User: The target is a methyltransferase from Caldithrix abyssi.

Target sequence: MSRYQTIYSLVKSIPPGRVCTYGAIAAMLPGVTARMVGYALHAGPREEEIPWWRVINGRGTISLPPHAGGEAQAALLKNEGVTFAANGRIDLERYLWQPAANH

Starting minibinder: DEEDEDDPDPNAPAARIRRGLRRIRRIHRRTKGGRRGRREIRRIEKEMLPDFKELMKELFKGEEKFNLTEEEYEKDLEELVEESLNQ

Structure prediction before any mutation:
């Protein structure tokens, strides 16, 4: 299984209404960097529906510019019940997903 | 005349990379992995490299510990292309 396939498998497990960060995903997967998570989700092959919108940066914000996917990501998260603070941050204490140890 | 109506900005780096990957897959199928096809794919990889670097900048701005060499970016992009060709 390629490192990209391990990223997709983990991201598919994030439930609706929860989020994870690029760094946290990378930390759970041997040999995976946060940049690789970013490439996989935003530029990688889209052969399956991957909930890419549930992955945000470690500051609790959306990295993409509004016109380049950021507005769409925010809308998808809001539709799942995620609230954004006035400064655009998502409360990671509330919304951060903690995967089960056994997948 | 646009190929993918799900791209919110067709000129964004990620959108251009995805189009480049579709073109690479088409060439790979047509040439069945032949020498001319592989050369053309590498040329397209080099054309995609600036967009690949810009995507990194967008995703991780404000985290400027990130300092890759040109060769490291090229290796990352080659891995993405290989993944795309494998399915």
């Amino acid at each position: 299984m390629s490192r990209y396939q391990t990223i997709y498998s983990l991201v598919k497990s994030i439930p609706p209404g929860r989020v994870c960060t690029y760094g946290a995903i990378a930390a759970m997967l041997p040999g995976v960097t946060a940049r690789m998570v970013g490439y996989a989700l935003h530029a990688g092959p889209r052969e399956e529906e991957i909930p890419w919108w549930r992955v945000i940066n470690g500051r609790g914000t959306i990295s993409l510019p509004p016109h380049a996917g950021g507005e769409a990501q925010a809308a998808l998260l809001k539709n799942e019940g995620v609230t954004f603070a006035a400064n655009g941050r998502i409360d990671l204490e509330r919304y951060l997903w903690q995967p089960a140890a056994n997948h | 005349d646009e190929e993918d109506e799900d791209d919110p900005d067709p000129n964004a780096p990620a959108a251009r990379i995805r189009r480049g990957l579709r073109r690479i897959r088409r060439i790979h199928r047509r040439t069945k992995g032949g020498r001319r096809g592989r050369r053309e794919i590498r040329r397209i990889e080099k054309e995609m490299l600036p967009d690949f670097k810009e995507l990194m900048k967008e995703l991780f701005k404000g985290e400027e510990k990130f300092n890759l060499t040109e060769e490291e970016y090229e290796k990352d992009l080659e891995e993405l292309v290989e993944e795309s060709l494998n399915q």

Advisor: All structures and binding effects discussed here are predicted, not measured.

User: What does L80F do in the binder's third helix?

Advisor: It ranks about level with the starting design, which remains the template. Leu80 rests against the target's Tyr4, while Phe80 also reaches Tyr39, Ala43 and Gly44. The wider contact brings no clear predicted benefit.

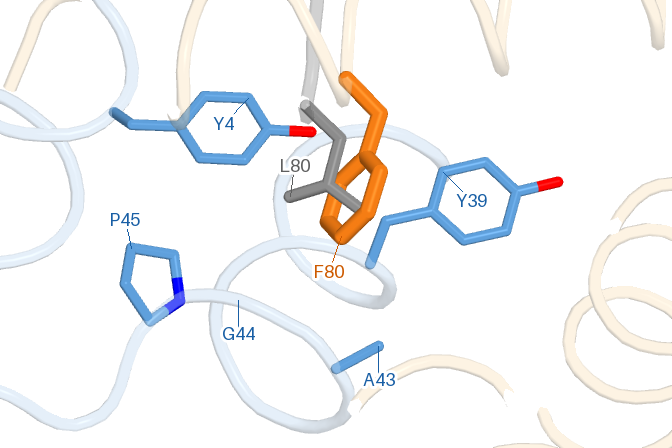
L80F, with the old side chain gray, the new one orange, and target residues Tyr4, Tyr39, Ala43, Gly44 and Pro45 blue. Throughout, dashed lines are the polar contacts of just the one model drawn; a bond that most other predictions lack is treated as absent in the text.

User: And R18E, in the first helix?

Advisor: That design comes out behind in the prediction. Arg18 hydrogen-bonds to the backbone of target His42 and lies against Ala43, whereas glutamate only grazes Ala43 and Gly44. Binder Glu63 also loses its salt bridge to target Arg59. Losing the hydrogen bond probably outweighs removing a positive charge near target Arg46.

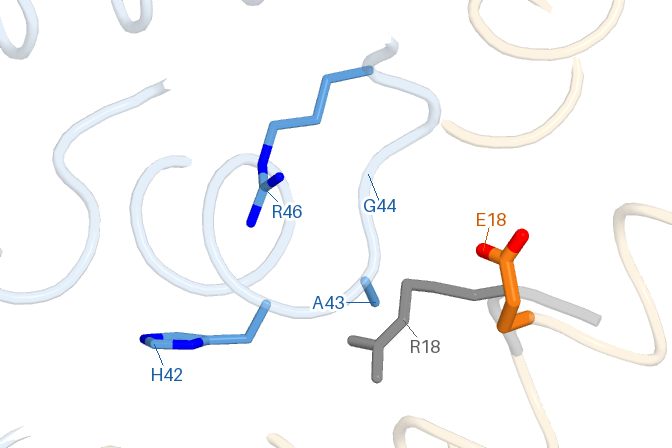
R18E beside target His42, Ala43, Gly44 and Arg46.

User: What about R25Q, further along that helix?

Advisor: The ranking hardly moves, so the template stays. Arg25 only brushes target Pro45, and glutamine finds no lasting partner, so there seems little to lose.

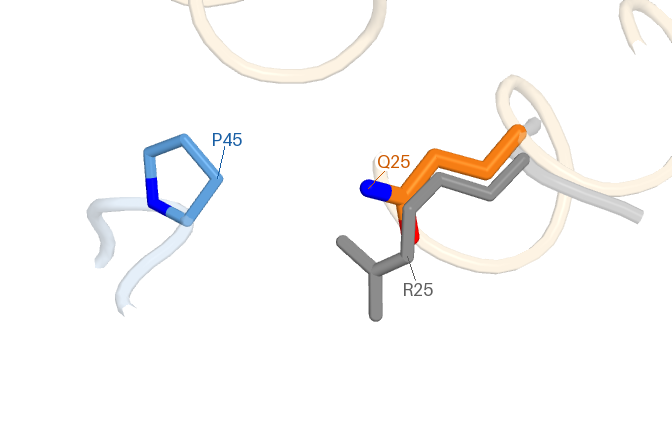
R25Q near target Pro45.

User: How does I17L+L59E fare?

Advisor: It scores far below the template. Originally, Ile17 touches target Ala43, and Leu59, in the second helix, nestles among target Gly38, His42 and Leu64. The new design cannot be placed reliably, so its contacts are unknown. Burying a charge at position 59 is a plausible cause, but the substitutions are not separated.

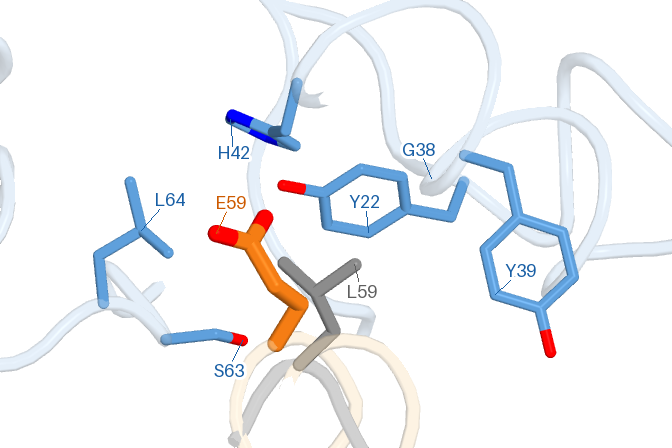
L59E overlaid on the earlier design's pose, among target residues including Gly38, His42 and Leu64.

User: What happens with F66Y, in the loop after the second helix?

Advisor: It roughly ties with the template and is not kept. Phe66 has no steady hold on the target, and tyrosine merely skims the target's Ala34 and Arg35.

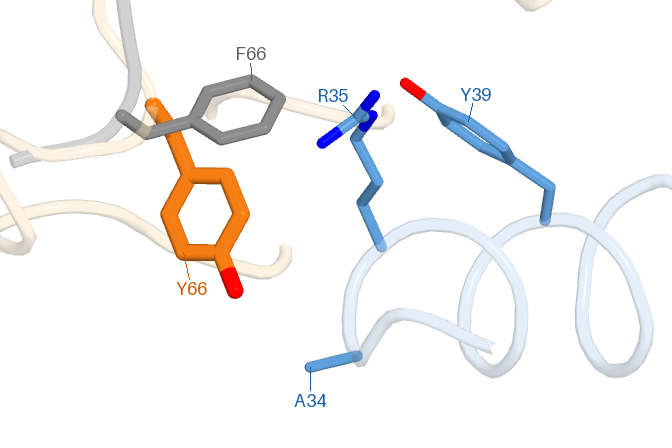
F66Y with target Ala34, Arg35 and Tyr39.

User: And E58Q, in the second helix?

Advisor: This design ranks higher and becomes the template. Either side chain lies against target Pro65. Elsewhere, binder Leu80 gains contact with target Tyr39, and binder Glu63 loses its salt bridge. A neutral amide may suit the nonpolar proline better than a charge does, though the contacts do not settle the reason.

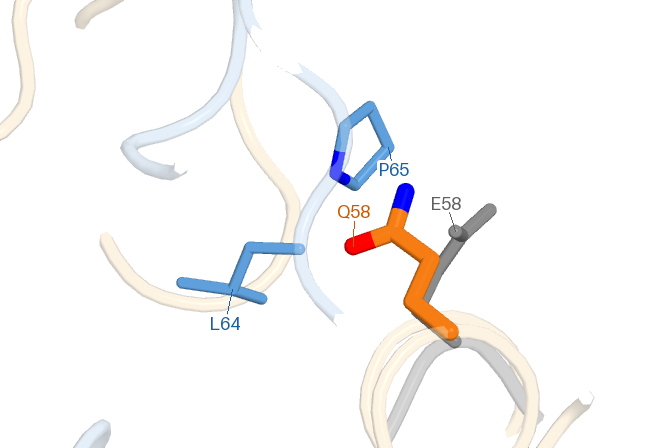
E58Q beside target Leu64 and Pro65.

User: What does F60L do, two residues on?

Advisor: By the model, it is less likely to bind. Phe60 fits against the target's Tyr22, Ala34 and Arg35, and leucine keeps none of these contacts. The patch appears to need the reach and flat face of the ring.

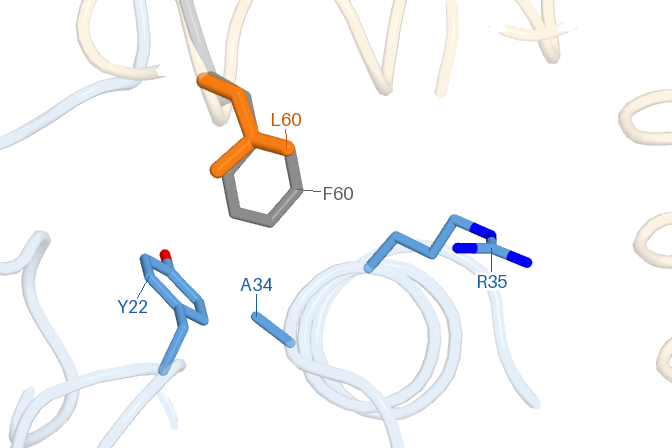
F60L with target Tyr22, Ala34 and Arg35.

User: How about A14L+Q87M?

Advisor: The pair ranks lower. In the first helix, Leu14 keeps alanine's contact with target His42 and adds Ala43, but binder Ile17 and Arg18 lose their contacts with that alanine. The binder's last residue touches target Pro45 either way. Crowding by leucine is possible, although methionine could share the blame.

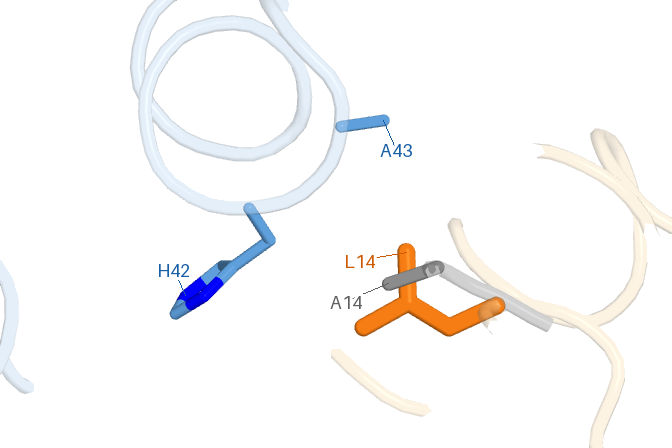
A14L next to target His42 and Ala43.

User: And L59V+E63M?

Advisor: It comes out behind the template in the prediction. Val59 retains contact with target His42 and the backbone hydrogen bond to Ser63, but trades Gly38 and Leu64 for Tyr22. Binder loop position 63 only grazes target Arg59, before and after. The shorter valine may fill the site less well, though its effect is not isolated.

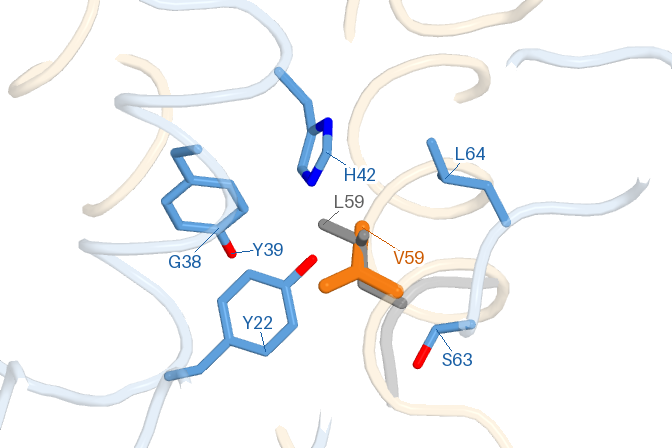
L59V among target residues including Tyr22, Gly38, His42 and Leu64.

User: What comes of I17V+Q58E?

Advisor: This design scores below the template. Position 17 still touches target Ala43, and position 58 target Pro65, so the contacts offer no explanation. Undoing the favorable E58Q fits the decline, leaving valine's share unknown.

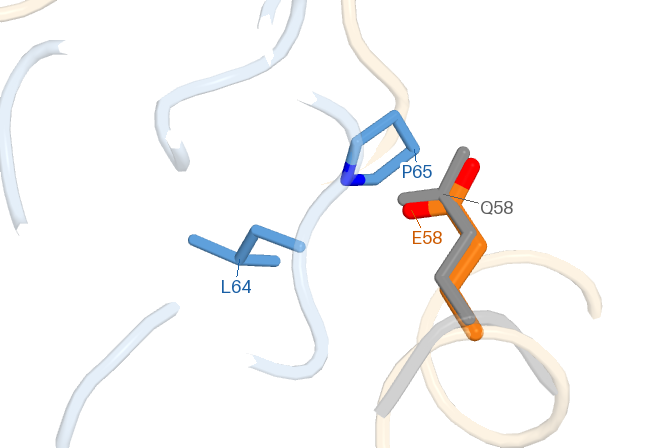
Q58E beside target Leu64 and Pro65.

User: What about R18K+E79Q?

Advisor: It ranks lower. Lysine stays against target Ala43 and near the like-charged Arg46, but lacks arginine's hydrogen bond to the His42 backbone. In the third helix, Gln79 exchanges glutamate's salt bridge to target Arg3 for a hydrogen bond to Tyr39. Either loss could matter.

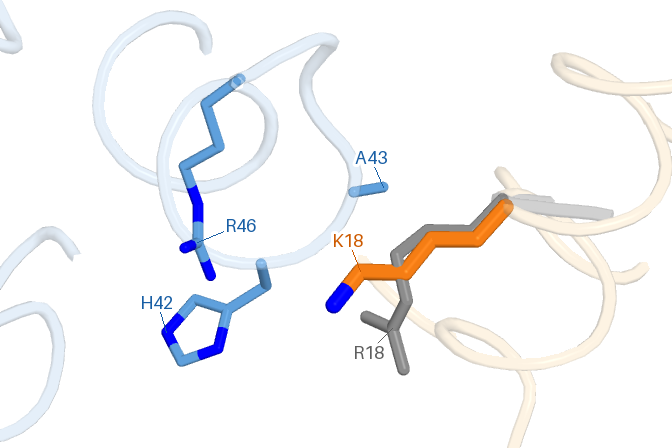
R18K with target His42, Ala43 and Arg46.

User: How does M56T, in the second helix, do?

Advisor: It comes out ahead in the prediction and is the new template. Met56 lies against the target's Arg35 and Tyr39. Threonine gives up Arg35 but both touches and hydrogen-bonds to Tyr39. That added bond may more than repay the lost bulk.

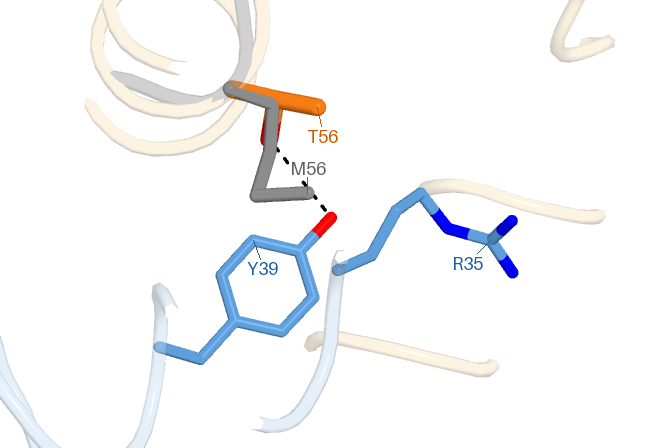
M56T beside target Arg35 and Tyr39.

User: And E83L, in the third helix?

Advisor: The model makes this design less likely to bind. Glu83 hydrogen-bonds to target Ser2 and touches Tyr4 and Pro45, while leucine rests on Arg3 and Tyr4 without that bond. A polar side chain seems better suited to the start of the target chain.

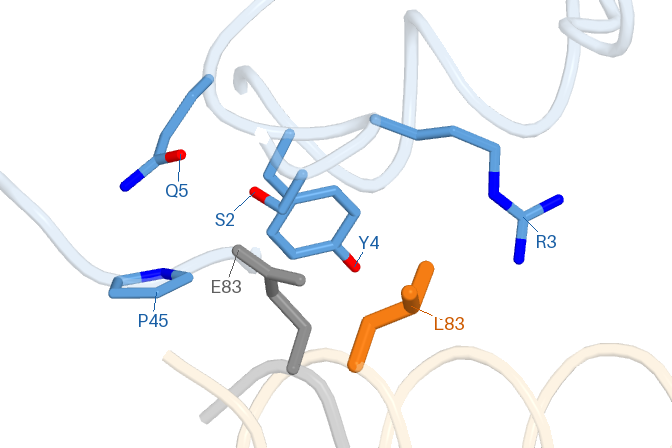
E83L with target Ser2, Arg3, Tyr4, Gln5 and Pro45.

User: What does D9E+L80F give?

Advisor: It scores above the template and replaces it. In the binder's opening loop, the longer Glu9 adds target Ala68 to aspartate's contact with His67. Phe80 again extends from target Tyr4 to Tyr39, Ala43 and Gly44. Binder Leu21 now meets target Gly44 and Pro45, and binder Arg25 pairs with target Glu47, although Glu83 lets go of target Ser2 and Pro45. L80F alone is neutral in the starting design, so the gain could come from D9E, the combination or the changed template.

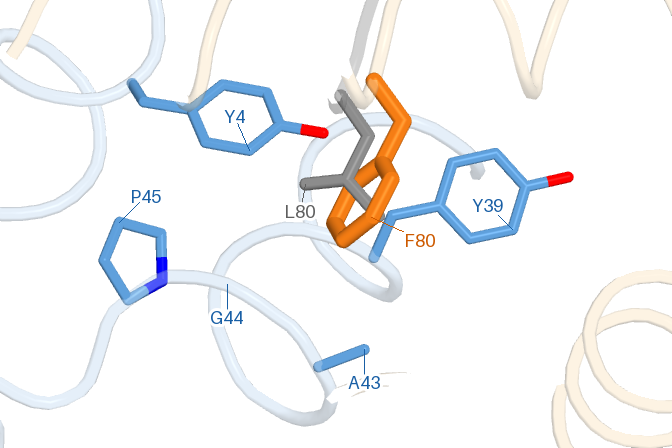
L80F amid target Tyr4, Tyr39, Ala43, Gly44 and Pro45.

User: What about D76P, in the third helix?

Advisor: It falls far behind in the prediction. Asp76 forms a salt bridge with target Arg35 and both touches and hydrogen-bonds to Tyr39. Proline keeps none of this, and binder Glu9 and Ala12 lose contacts too. Besides removing the charge, proline may distort the helix, since it lacks a backbone amide hydrogen.

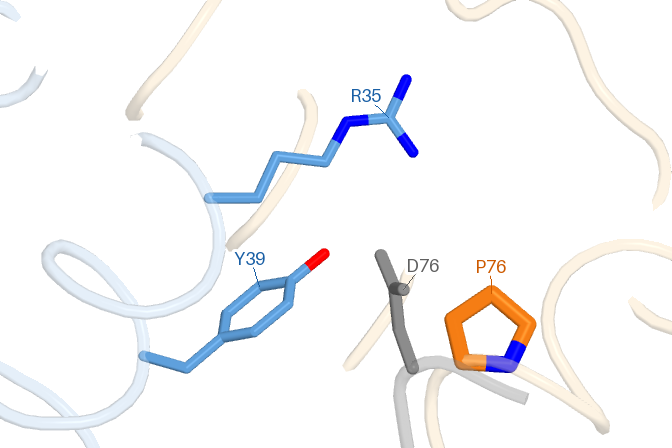
D76P near target Arg35 and Tyr39.

User: And F52Y, in the second helix?

Advisor: This design ranks far lower. Both rings sit against target Tyr39, but binder Asp76 no longer presses on that tyrosine, binder Glu79 leaves target Met36, and binder Gly62 loses a backbone hydrogen bond to target Arg59. The added hydroxyl may be hard to accommodate, though the ring's own contact does not explain so large a drop.

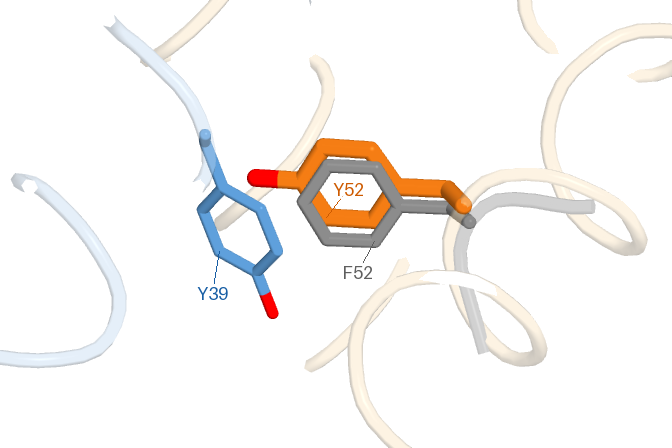
F52Y against target Tyr39.

User: Which design is best overall, and what does this target want?

Advisor: The design with D9E+M56T+E58Q+L80F is best, ranking far above the start in the prediction.

Its sequence: DEEDEDDPEPNAPAARIRRGLRRIRRIHRRTKGGRRGRREIRRIEKEMLPDFKELTKQLFKGEEKFNLTEEEYEKDLEEFVEESLNQ

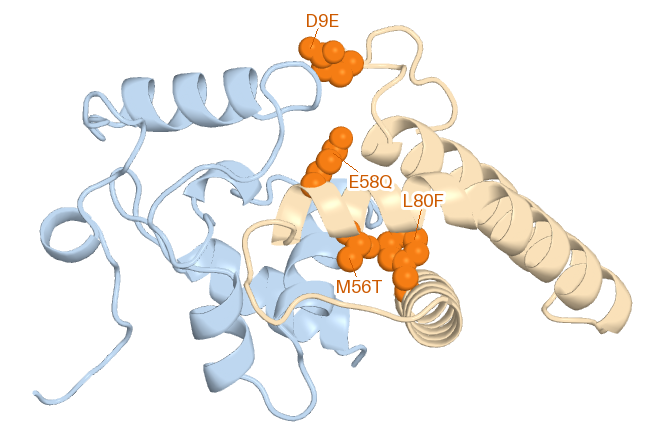
The final complex, with the target pale blue, the binder pale orange and the side chains that differ from the start as orange spheres.

The predictions favor surrounding target Tyr39 with nonpolar rings and hydrogen-bond partners: binder Phe52, Thr56 and Asp76, which also pairs with target Arg35, plus Phe80, whose benefit appears only alongside Glu9. They also favor an aromatic ring at binder position 60, arginine at 18 for the target's His42 backbone, neutral glutamine at 58 and glutamate at 83. Less certainly, because the evidence comes from paired substitutions, they support a small Ala14, a hydrophobic Leu59 and an acidic Glu79.

They weigh most heavily against proline at 76, tyrosine at 52 and the pair that puts a charge at 59.